# Nanobody substitutions against a Suppressor of fused domain protein

The target was a Suppressor of fused domain protein from Micrococcaceae.

Target sequence: MAHLVEHLEQYLGTIAVGWSKDADGHPQHAQVIRLVDGPIEGVTSYSTLGLSRYPLAVPGKASVRMELLIMVRSGHFERFVPSILQQLVDGVIHQGRAPLRGEVIGPWGPLDPDTGLEAFYFGIPVYQPKAFATCEDPEGPIVISWLMPLYPAEAGFVSTHGWPALEDLLAEHDPDLTDWRRPSLPVHTI

Starting nanobody (both chains numbered sequentially): DVQLVESGGGLVQPGGSLRLSCAASGFTRIILVSGWFRQAPGKEREFIGAINGINGIAYYAISERGRFTISRDNSKNTLYLQMNSLRPEDTAVYYCAAWVNIWGNKPRPEDYDYWGQGTLVTVSS

Modelled complex:
Amino acid sequence: MAHLVEHLEQYLGTIAVGWSKDADGHPQHAQVIRLVDGPIEGVTSYSTLGLSRYPLAVPGKASVRMELLIMVRSGHFERFVPSILQQLVDGVIHQGRAPLRGEVIGPWGPLDPDTGLEAFYFGIPVYQPKAFATCEDPEGPIVISWLMPLYPAEAGFVSTHGWPALEDLLAEHDPDLTDWRRPSLPVHTI
Amino acid sequence: DVQLVESGGGLVQPGGSLRLSCAASGFTRIILVSGWFRQAPGKEREFIGAINGINGIAYYAISERGRFTISRDNSKNTLYLQMNSLRPEDTAVYYCAAWVNIWGNKPRPEDYDYWGQGTLVTVSS
């Protein structure tokens, strides 16, 4: 874990808090960490730490090692992020299958009382340098998977038109994907 | 063993109220979505509403807004459905359901992993 911790801190900031148990006090298979004072001003990062100890299947390929990342504007929407990541780690480990770029999970109802975001899209972390996306670890590379919150209509768009079409809209409109009050993409026009 | 057990069904007069309970046991993790459905004789199972297990936010089918309230007691791992101003058309078997699979699609009946056996609510004078 020392290589992974150094990698995360190099790109996301300083680890301030860690959770090794869920809200009910049950032990977790992996920790969730909160990283602050990173290079993106006003953004707090939450990463899993230790999901990479569980090999995840990829159809027709060798298993992959992975950690999950959520980035959010500091202060406003942070309350439920650790619990969201804890639940996602449990689900990913239980399934034993790697979430791939372009996959969408949810919608599950609002992620926070003050947002209409209800789903997540698994993407490549584009707010950091390219080198961040893979941690070079002695036991094998670890992929950093970035979770972008989506509105239900955006999740439906991916289901209908495919993930490359969503990424084209993201490239065109460049919304602040750390802002959980961001406007919805124009998934019915443009 | 994972179990969902509904209780609180019965006979109630029109305009009355009833509170259904769904006790969950055997779950090792937070249920991502838990909700209520109903099925009247000869009809398909109908979504009433659900609650996000992470943050406790309830959301409802538009037609049921205002009369029904979903809540959860995390200390008892119990889901509730408070039904007010009941009408004869609310007569149905009421089911609780839970969704723990992160890969499932939208919360349709076929996407829920676990179901209770149901509790009958009869609204009749």

All structures and binding outcomes below were computed, and none was measured.

1. The first design carried K106S in CDR3, where Lys106 only grazed target Pro107. Predicted affinity rose sharply, and this design became the incumbent. Ser106 formed hydrogen bonds to the backbone of target Pro107 through both its backbone and its side chain. Binder Gly104 also gained a backbone bond to target Gly106, and binder Leu32 reached target Trp108. The small polar side chain probably let CDR3 settle against the target loop.

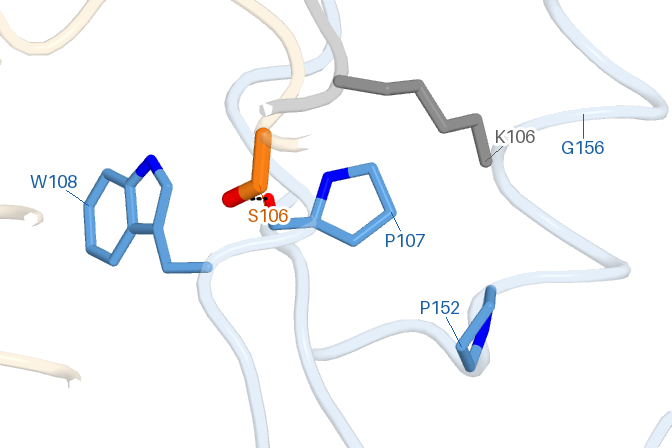
K106S near target Pro107 and Trp108, with the old side chain in gray, the new one in orange and target residues in blue. These views use one predicted model apiece and draw its polar contacts as dashes; only those that persist from model to model count as bonds in the text.

2. R29S+I30S+N105T replaced CDR1 Arg29 and Ile30, which rested on target His94 and Gln87 respectively, and CDR3 Asn105, which lay against target Pro107. The result was a poorer predicted binder. Ser29 made no stable contact, Ser30 retained only the backbone bond to Gln87, and Thr105 kept its packing. Reduced CDR1 packing may have contributed, although no substitution was isolated.

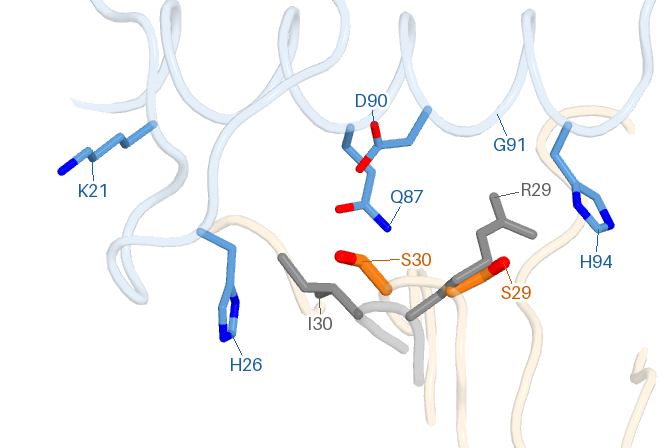
I30S and R29S beside target Gln87, Asp90, Gly91 and His94.

3. I102H altered a CDR3 isoleucine seated against target helix residues Leu88 and Gly91. Predicted affinity fell. His102 merely brushed target Gln95, while binder Arg29 lost target His94 and binder Trp103 lost target Arg97 and Glu103. A polar ring appeared ill suited to this nonpolar patch.

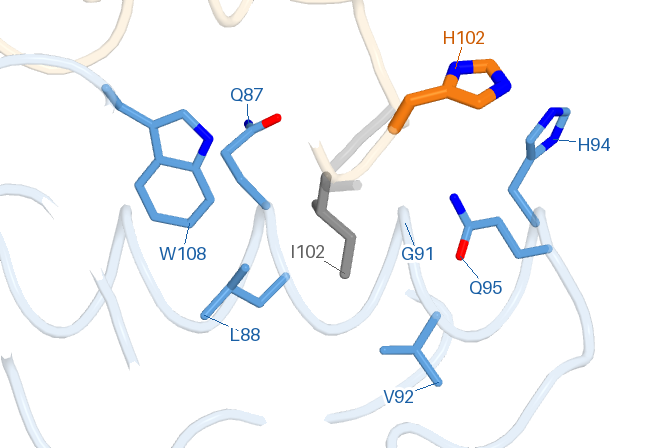
I102H with target Leu88, Gly91, Val92 and Gln95.

4. I30S+Y59Q+N101H involved all three CDRs. Ile30 contacted target Gln87, Tyr59 covered target Trp108 through Pro110 and bonded to the Trp108 backbone, and Asn101 lightly touched target Gln95. The modelled interface deteriorated. Ser30 and Gln59 made only glancing contacts, His101 made no lasting one, and binder Asn52 and Trp99 lost their contacts with Trp108. Removing the aromatic ring from the target loop was one plausible cause.

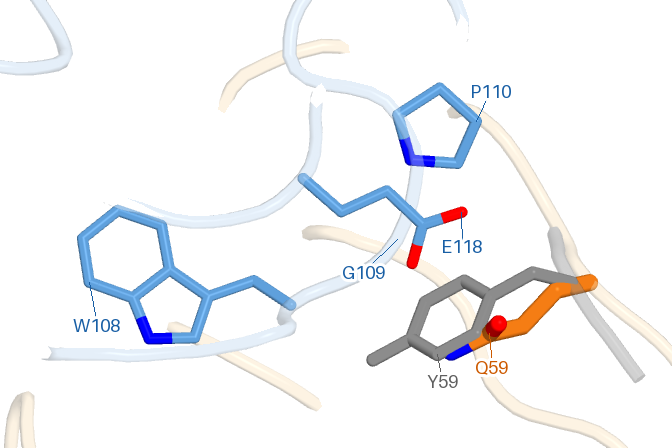
Y59Q beside target Trp108, Gly109, Pro110 and Glu118.

5. N55I replaced a CDR2 asparagine that touched target Phe80 and hydrogen-bonded to the backbone of target Pro110 and Leu111. Predicted affinity was essentially unchanged, and the incumbent stayed. Ile55 lay against the same residues and target Asp112, while binder Ile57 and Trp99 lost contacts. New nonpolar packing may have offset these losses and the missing hydrogen bonds.

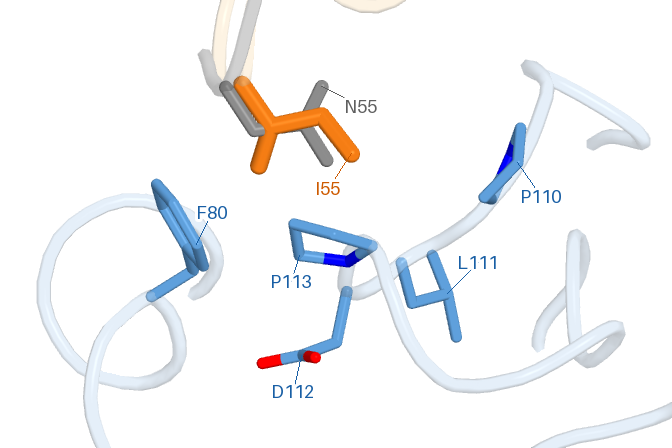
N55I with target Phe80 and Pro110 through Pro113.

6. In I54F+I57V+N105P, the outgoing CDR2 residue Ile54 contacted target Ser83, Ile84 and Gln87, and Ile57 contacted target Pro110, Asp112 and Pro113. Asn105 rested on target Pro107. A large predicted loss followed. Phe54 reached target Trp108 and Leu111, but Val57 gave up Asp112, Pro105 made only faint contact, and binder Gly104 and Ser106 lost their backbone-to-backbone bonds with the target. Proline, which restricts backbone geometry, may have disrupted that pairing.

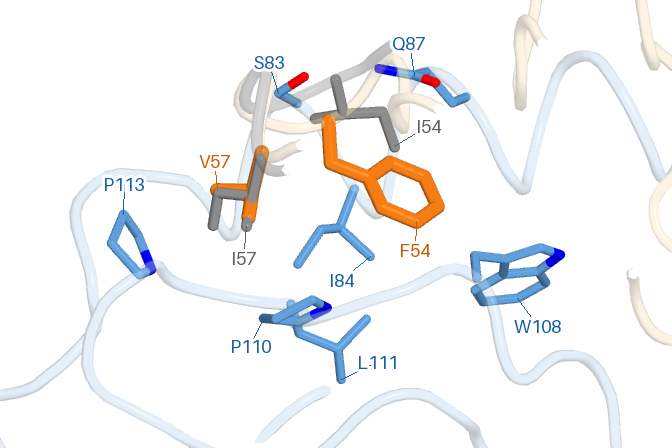
I54F and I57V among target Ile84, Gln87, Trp108, Pro110 and Pro113.

7. L32Y+Y59L+N105A changed CDR1 Leu32, which bridged target Gln87 and Trp108, along with Tyr59 on target Trp108 through Pro110 and Asn105 on target Pro107. This design was a much poorer predicted binder. It could not be placed reliably on the target, so contacts offered no explanation.

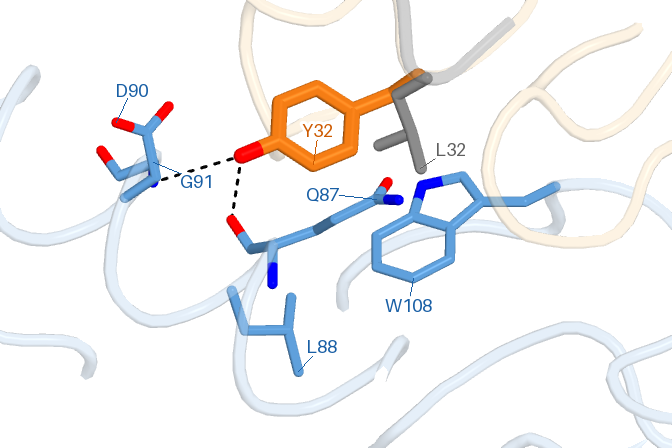
L32Y with target Gln87, Leu88, Gly91 and Trp108.

8. Y59W+W99S exchanged two aromatic residues that touched target Trp108: Tyr59 in CDR2 and Trp99 in CDR3. The pair was expected to hurt binding. Trp59 still covered target Trp108 through Pro110 but lacked the hydrogen bond to the Trp108 backbone, and Ser99 had no persistent contact. Loss of the tyrosine hydroxyl was a possible cause, though it could not be separated from the change at position 99.

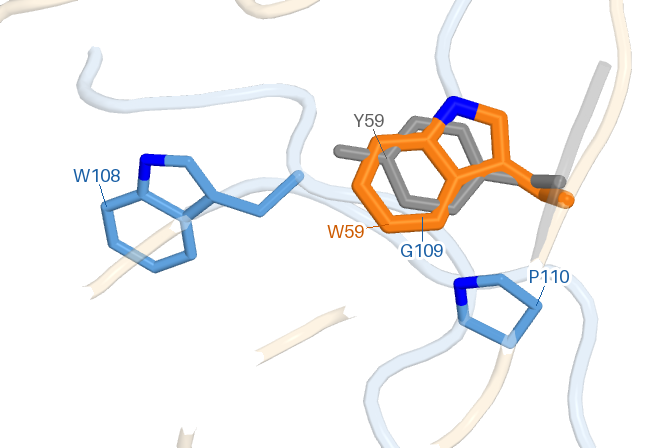
Y59W alongside target Trp108, Gly109 and Pro110.

9. I30Q+W103I replaced Ile30, on target Gln87, and CDR3 Trp103, which spanned target Gln95, Arg97, Pro99, Glu103, Ile105 and Phe122. Predicted affinity dropped. Gln30 only skimmed Gln87, and binder Ile103 made marginal contact with Gln95 and Ile105. Isoleucine was probably too small to cover the surface occupied by the indole ring, although I30Q may also have mattered.

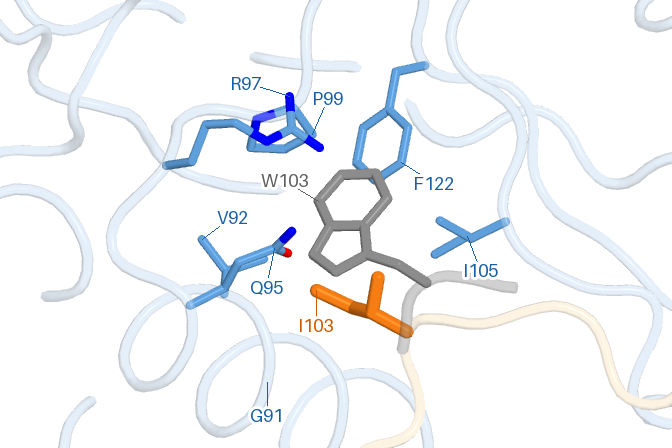
W103I with target Gln95, Arg97, Pro99, Ile105 and Phe122.

10. T28H+S106L altered CDR1 Thr28, which had no regular target partner, and Ser106, which hydrogen-bonded to target Pro107. The modelled interface deteriorated markedly. His28 grazed target His26. Leu106 leaned on target Pro107 and Trp108 without the serine's hydrogen bonds, and binder Tyr59 lost target Pro110. Together with design 1, this suggested that position 106 benefited more from hydrogen bonding than from bulk.

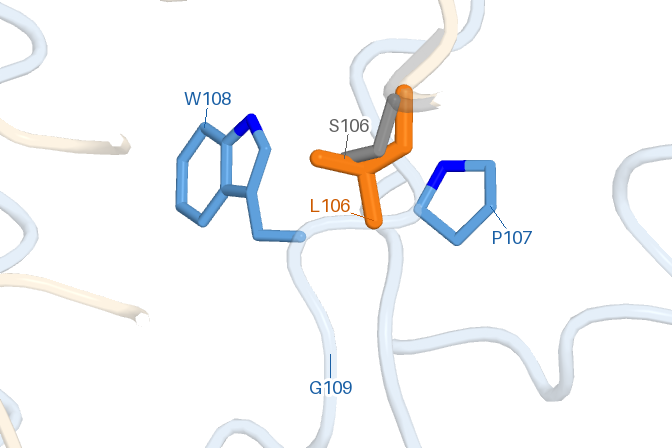
S106L beside target Pro107, Trp108 and Gly109.

11. R29T+N55I+W103E changed Arg29 on target His94, Asn55 at target Phe80, Pro110 and Leu111, and Trp103 on the patch around target Pro99 and Ile105. Predicted affinity fell steeply, and the binding orientation was too uncertain to assign contacts. Because N55I alone had been neutral, suspicion fell on the other substitutions, particularly the exchange of a large aromatic ring for a charge.

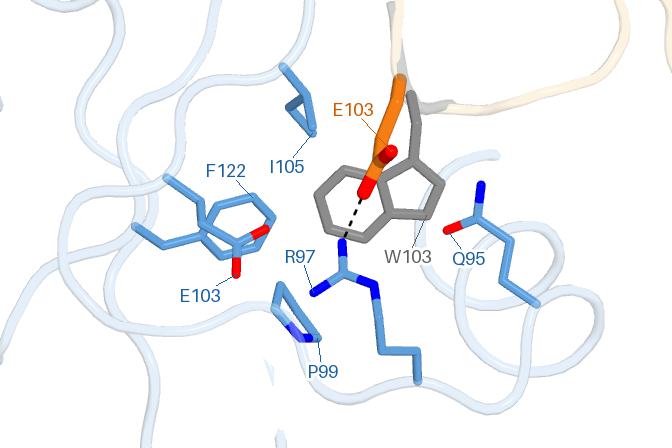
W103E with target Arg97, Pro99, Glu103, Ile105 and Phe122.

12. R29P+I30M+W99L replaced residues that contacted target His94, Gln87 and Trp108, respectively. The design was a better predicted binder and became the incumbent. Met30 lay against Gln87 without the earlier backbone bond, and neither Pro29 nor Leu99 held a stable contact. Binder Gly104 switched its backbone bond from target Gly106 to Trp108, and binder Trp103 lost target Glu103 and Phe122. These changes, mostly losses, did not explain the gain.

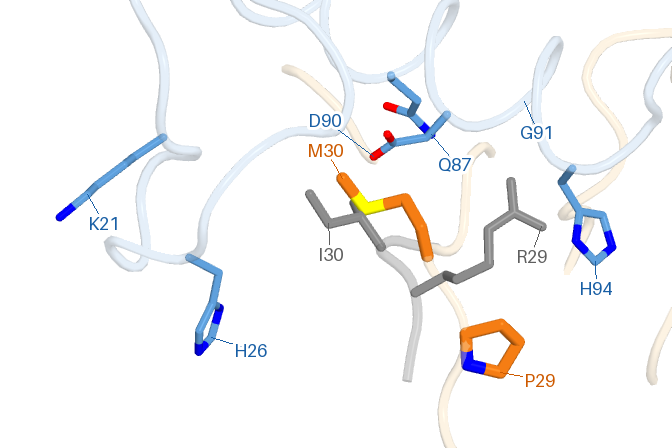
I30M and R29P near target Gln87, Asp90, Gly91 and His94.

13. L32G+I54H+N55V altered Leu32 between target Gln87 and Trp108, Ile54 on target Ser83, Ile84 and Gln87, and Asn55 at target Phe80, Pro110 and Leu111. The outcome was a predicted loss. Gly32 offered only a backbone bond to Gln87. His54 bonded to Ser83 through its backbone and reached Trp108, while Val55 touched Phe80 and Leu111 without hydrogen bonds. Reduced hydrophobic cover around Trp108 may have been responsible.

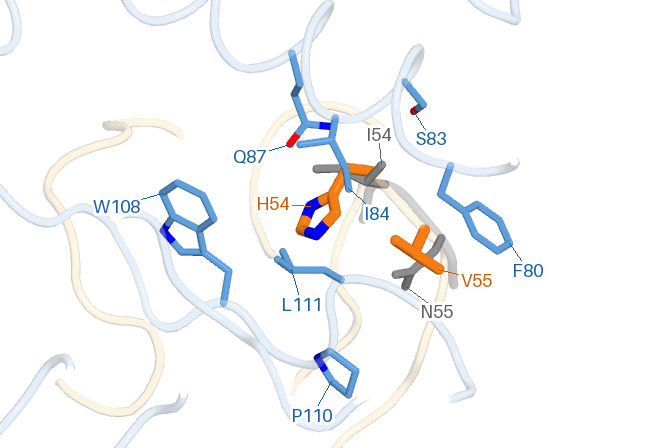
I54H and N55V among target Phe80, Ser83, Ile84, Trp108 and Leu111.

14. I102M+N105L changed Ile102, then against target Leu88, Gly91 and Val92, and Asn105, against target Pro107. The combination was expected to hurt binding considerably. Met102 traded Leu88 for target Ile105. Binder Leu105 only brushed target Gly106 and Pro107, and binder Ser106 lost its backbone-to-backbone bond. As in design 6, disturbed backbone pairing was a likely contributor.

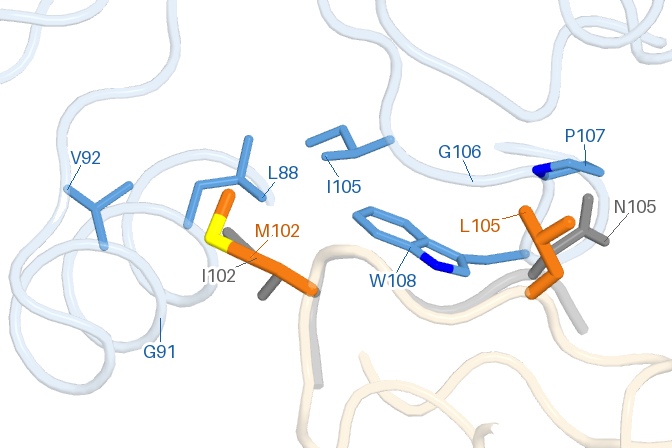
I102M and N105L with target Leu88, Gly91, Val92, Ile105 and Pro107.

15. I54F+P107Y replaced Ile54, on target Ser83, Ile84 and Gln87, and the binder's CDR3 Pro107, which lightly touched the target's own Pro107. The modelled interface improved, making this design the incumbent. Phe54 kept the helix contacts, added a backbone bond to Ser83 and extended to target Trp108 and Leu111. Tyr107 lay against target Pro107 and Glu118 and hydrogen-bonded to the latter. Either ring could have supplied the gain, and the result suggested that Phe54 had not itself caused the loss in design 6.

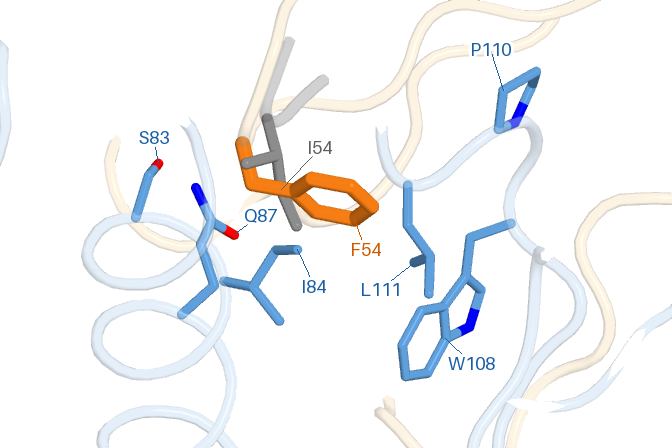
I54F among target Ser83, Ile84, Gln87, Trp108 and Leu111.

16. M30S+G53R altered Met30, by then resting on target His94, and CDR2 Gly53, which just reached target Gln87. Predicted affinity held about level, and neither substitution was retained. Ser30 had no lasting contact, whereas Arg53 lay along Gln87 and binder Ile102 regained target Val92. The lost and added packing may have cancelled.

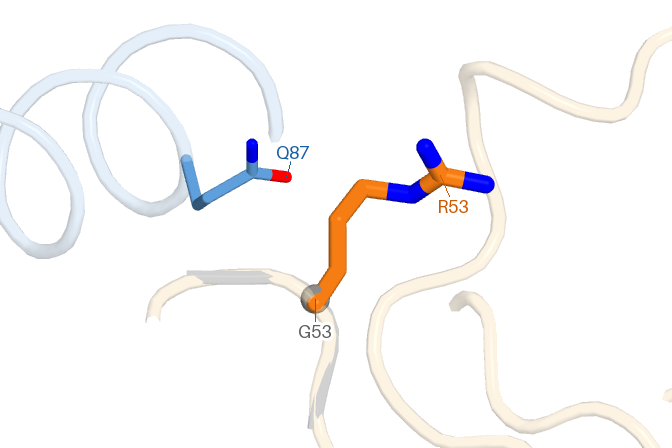
G53R beside target Gln87.

17. P29K+I102M replaced Pro29, which lacked a stable contact, and Ile102, which touched target Leu88, Gly91 and Ile105. The design was a comparable predicted binder, so the incumbent stood. Lys29 hydrogen-bonded to target His94, Met102 contacted target Gly91, Val92 and Ile105, and binder Asn101 bonded to target Gln95. Methionine seemed tolerable on this nonpolar patch, pointing to N105L as the likelier liability in design 14.

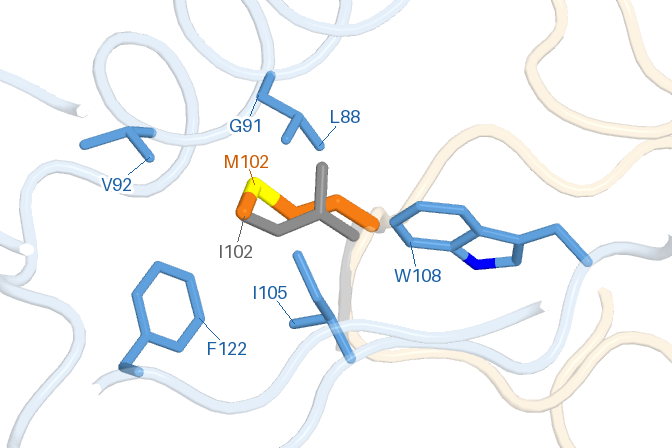
I102M with target Leu88, Gly91, Val92 and Ile105.

Design 15 was the best overall and a far better predicted binder than the starting nanobody, from which it differed by R29P+I30M+I54F+W99L+K106S+P107Y. Its interface was modelled with confidence.

Final sequence: DVQLVESGGGLVQPGGSLRLSCAASGFTPMILVSGWFRQAPGKEREFIGAINGFNGIAYYAISERGRFTISRDNSKNTLYLQMNSLRPEDTAVYYCAALVNIWGNSYRPEDYDYWGQGTLVTVSS

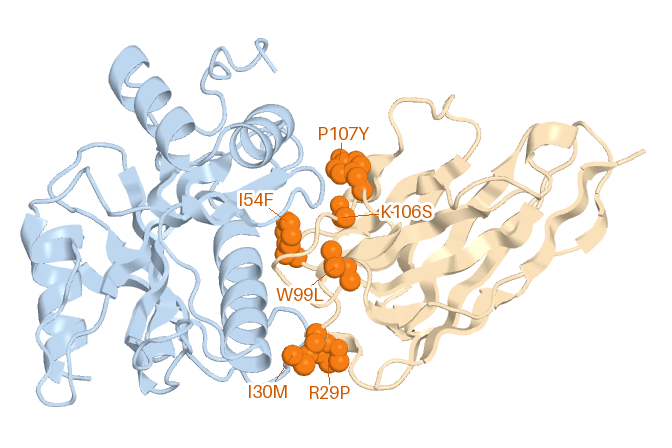
The final complex, with the target in pale blue, the binder in pale orange and side chains that differ from the start as orange spheres.

Overall, the predictions favored a binder that hydrogen-bonded to the backbone of the target loop from Pro107 to Leu111 while covering target Trp108 and the adjacent helix with nonpolar side chains. The clearest preference was for a small hydrogen-bonding serine at binder position 106. Elsewhere in CDR3, the predictions favored a hydrophobic residue at 102, the broad ring of Trp103, and Asn105 beside the backbone pairing. In the other binder loops, Leu32, Val33 and Ile57 supplied packing, Asn52 supplied hydrogen bonds, and Tyr59 did both. Aromatic residues at binder positions 54 and 107 were favored as a pair. Position 55 accepted asparagine or isoleucine, and positions 29, 30 and 99 tolerated some variation.

The predictions disfavored histidine at binder position 102 and long side chains at 106. Designs that replaced binder Leu32, Tyr59, Trp103 or Asn105 were always poorer predicted binders, although each of those residues was changed only in combination with others.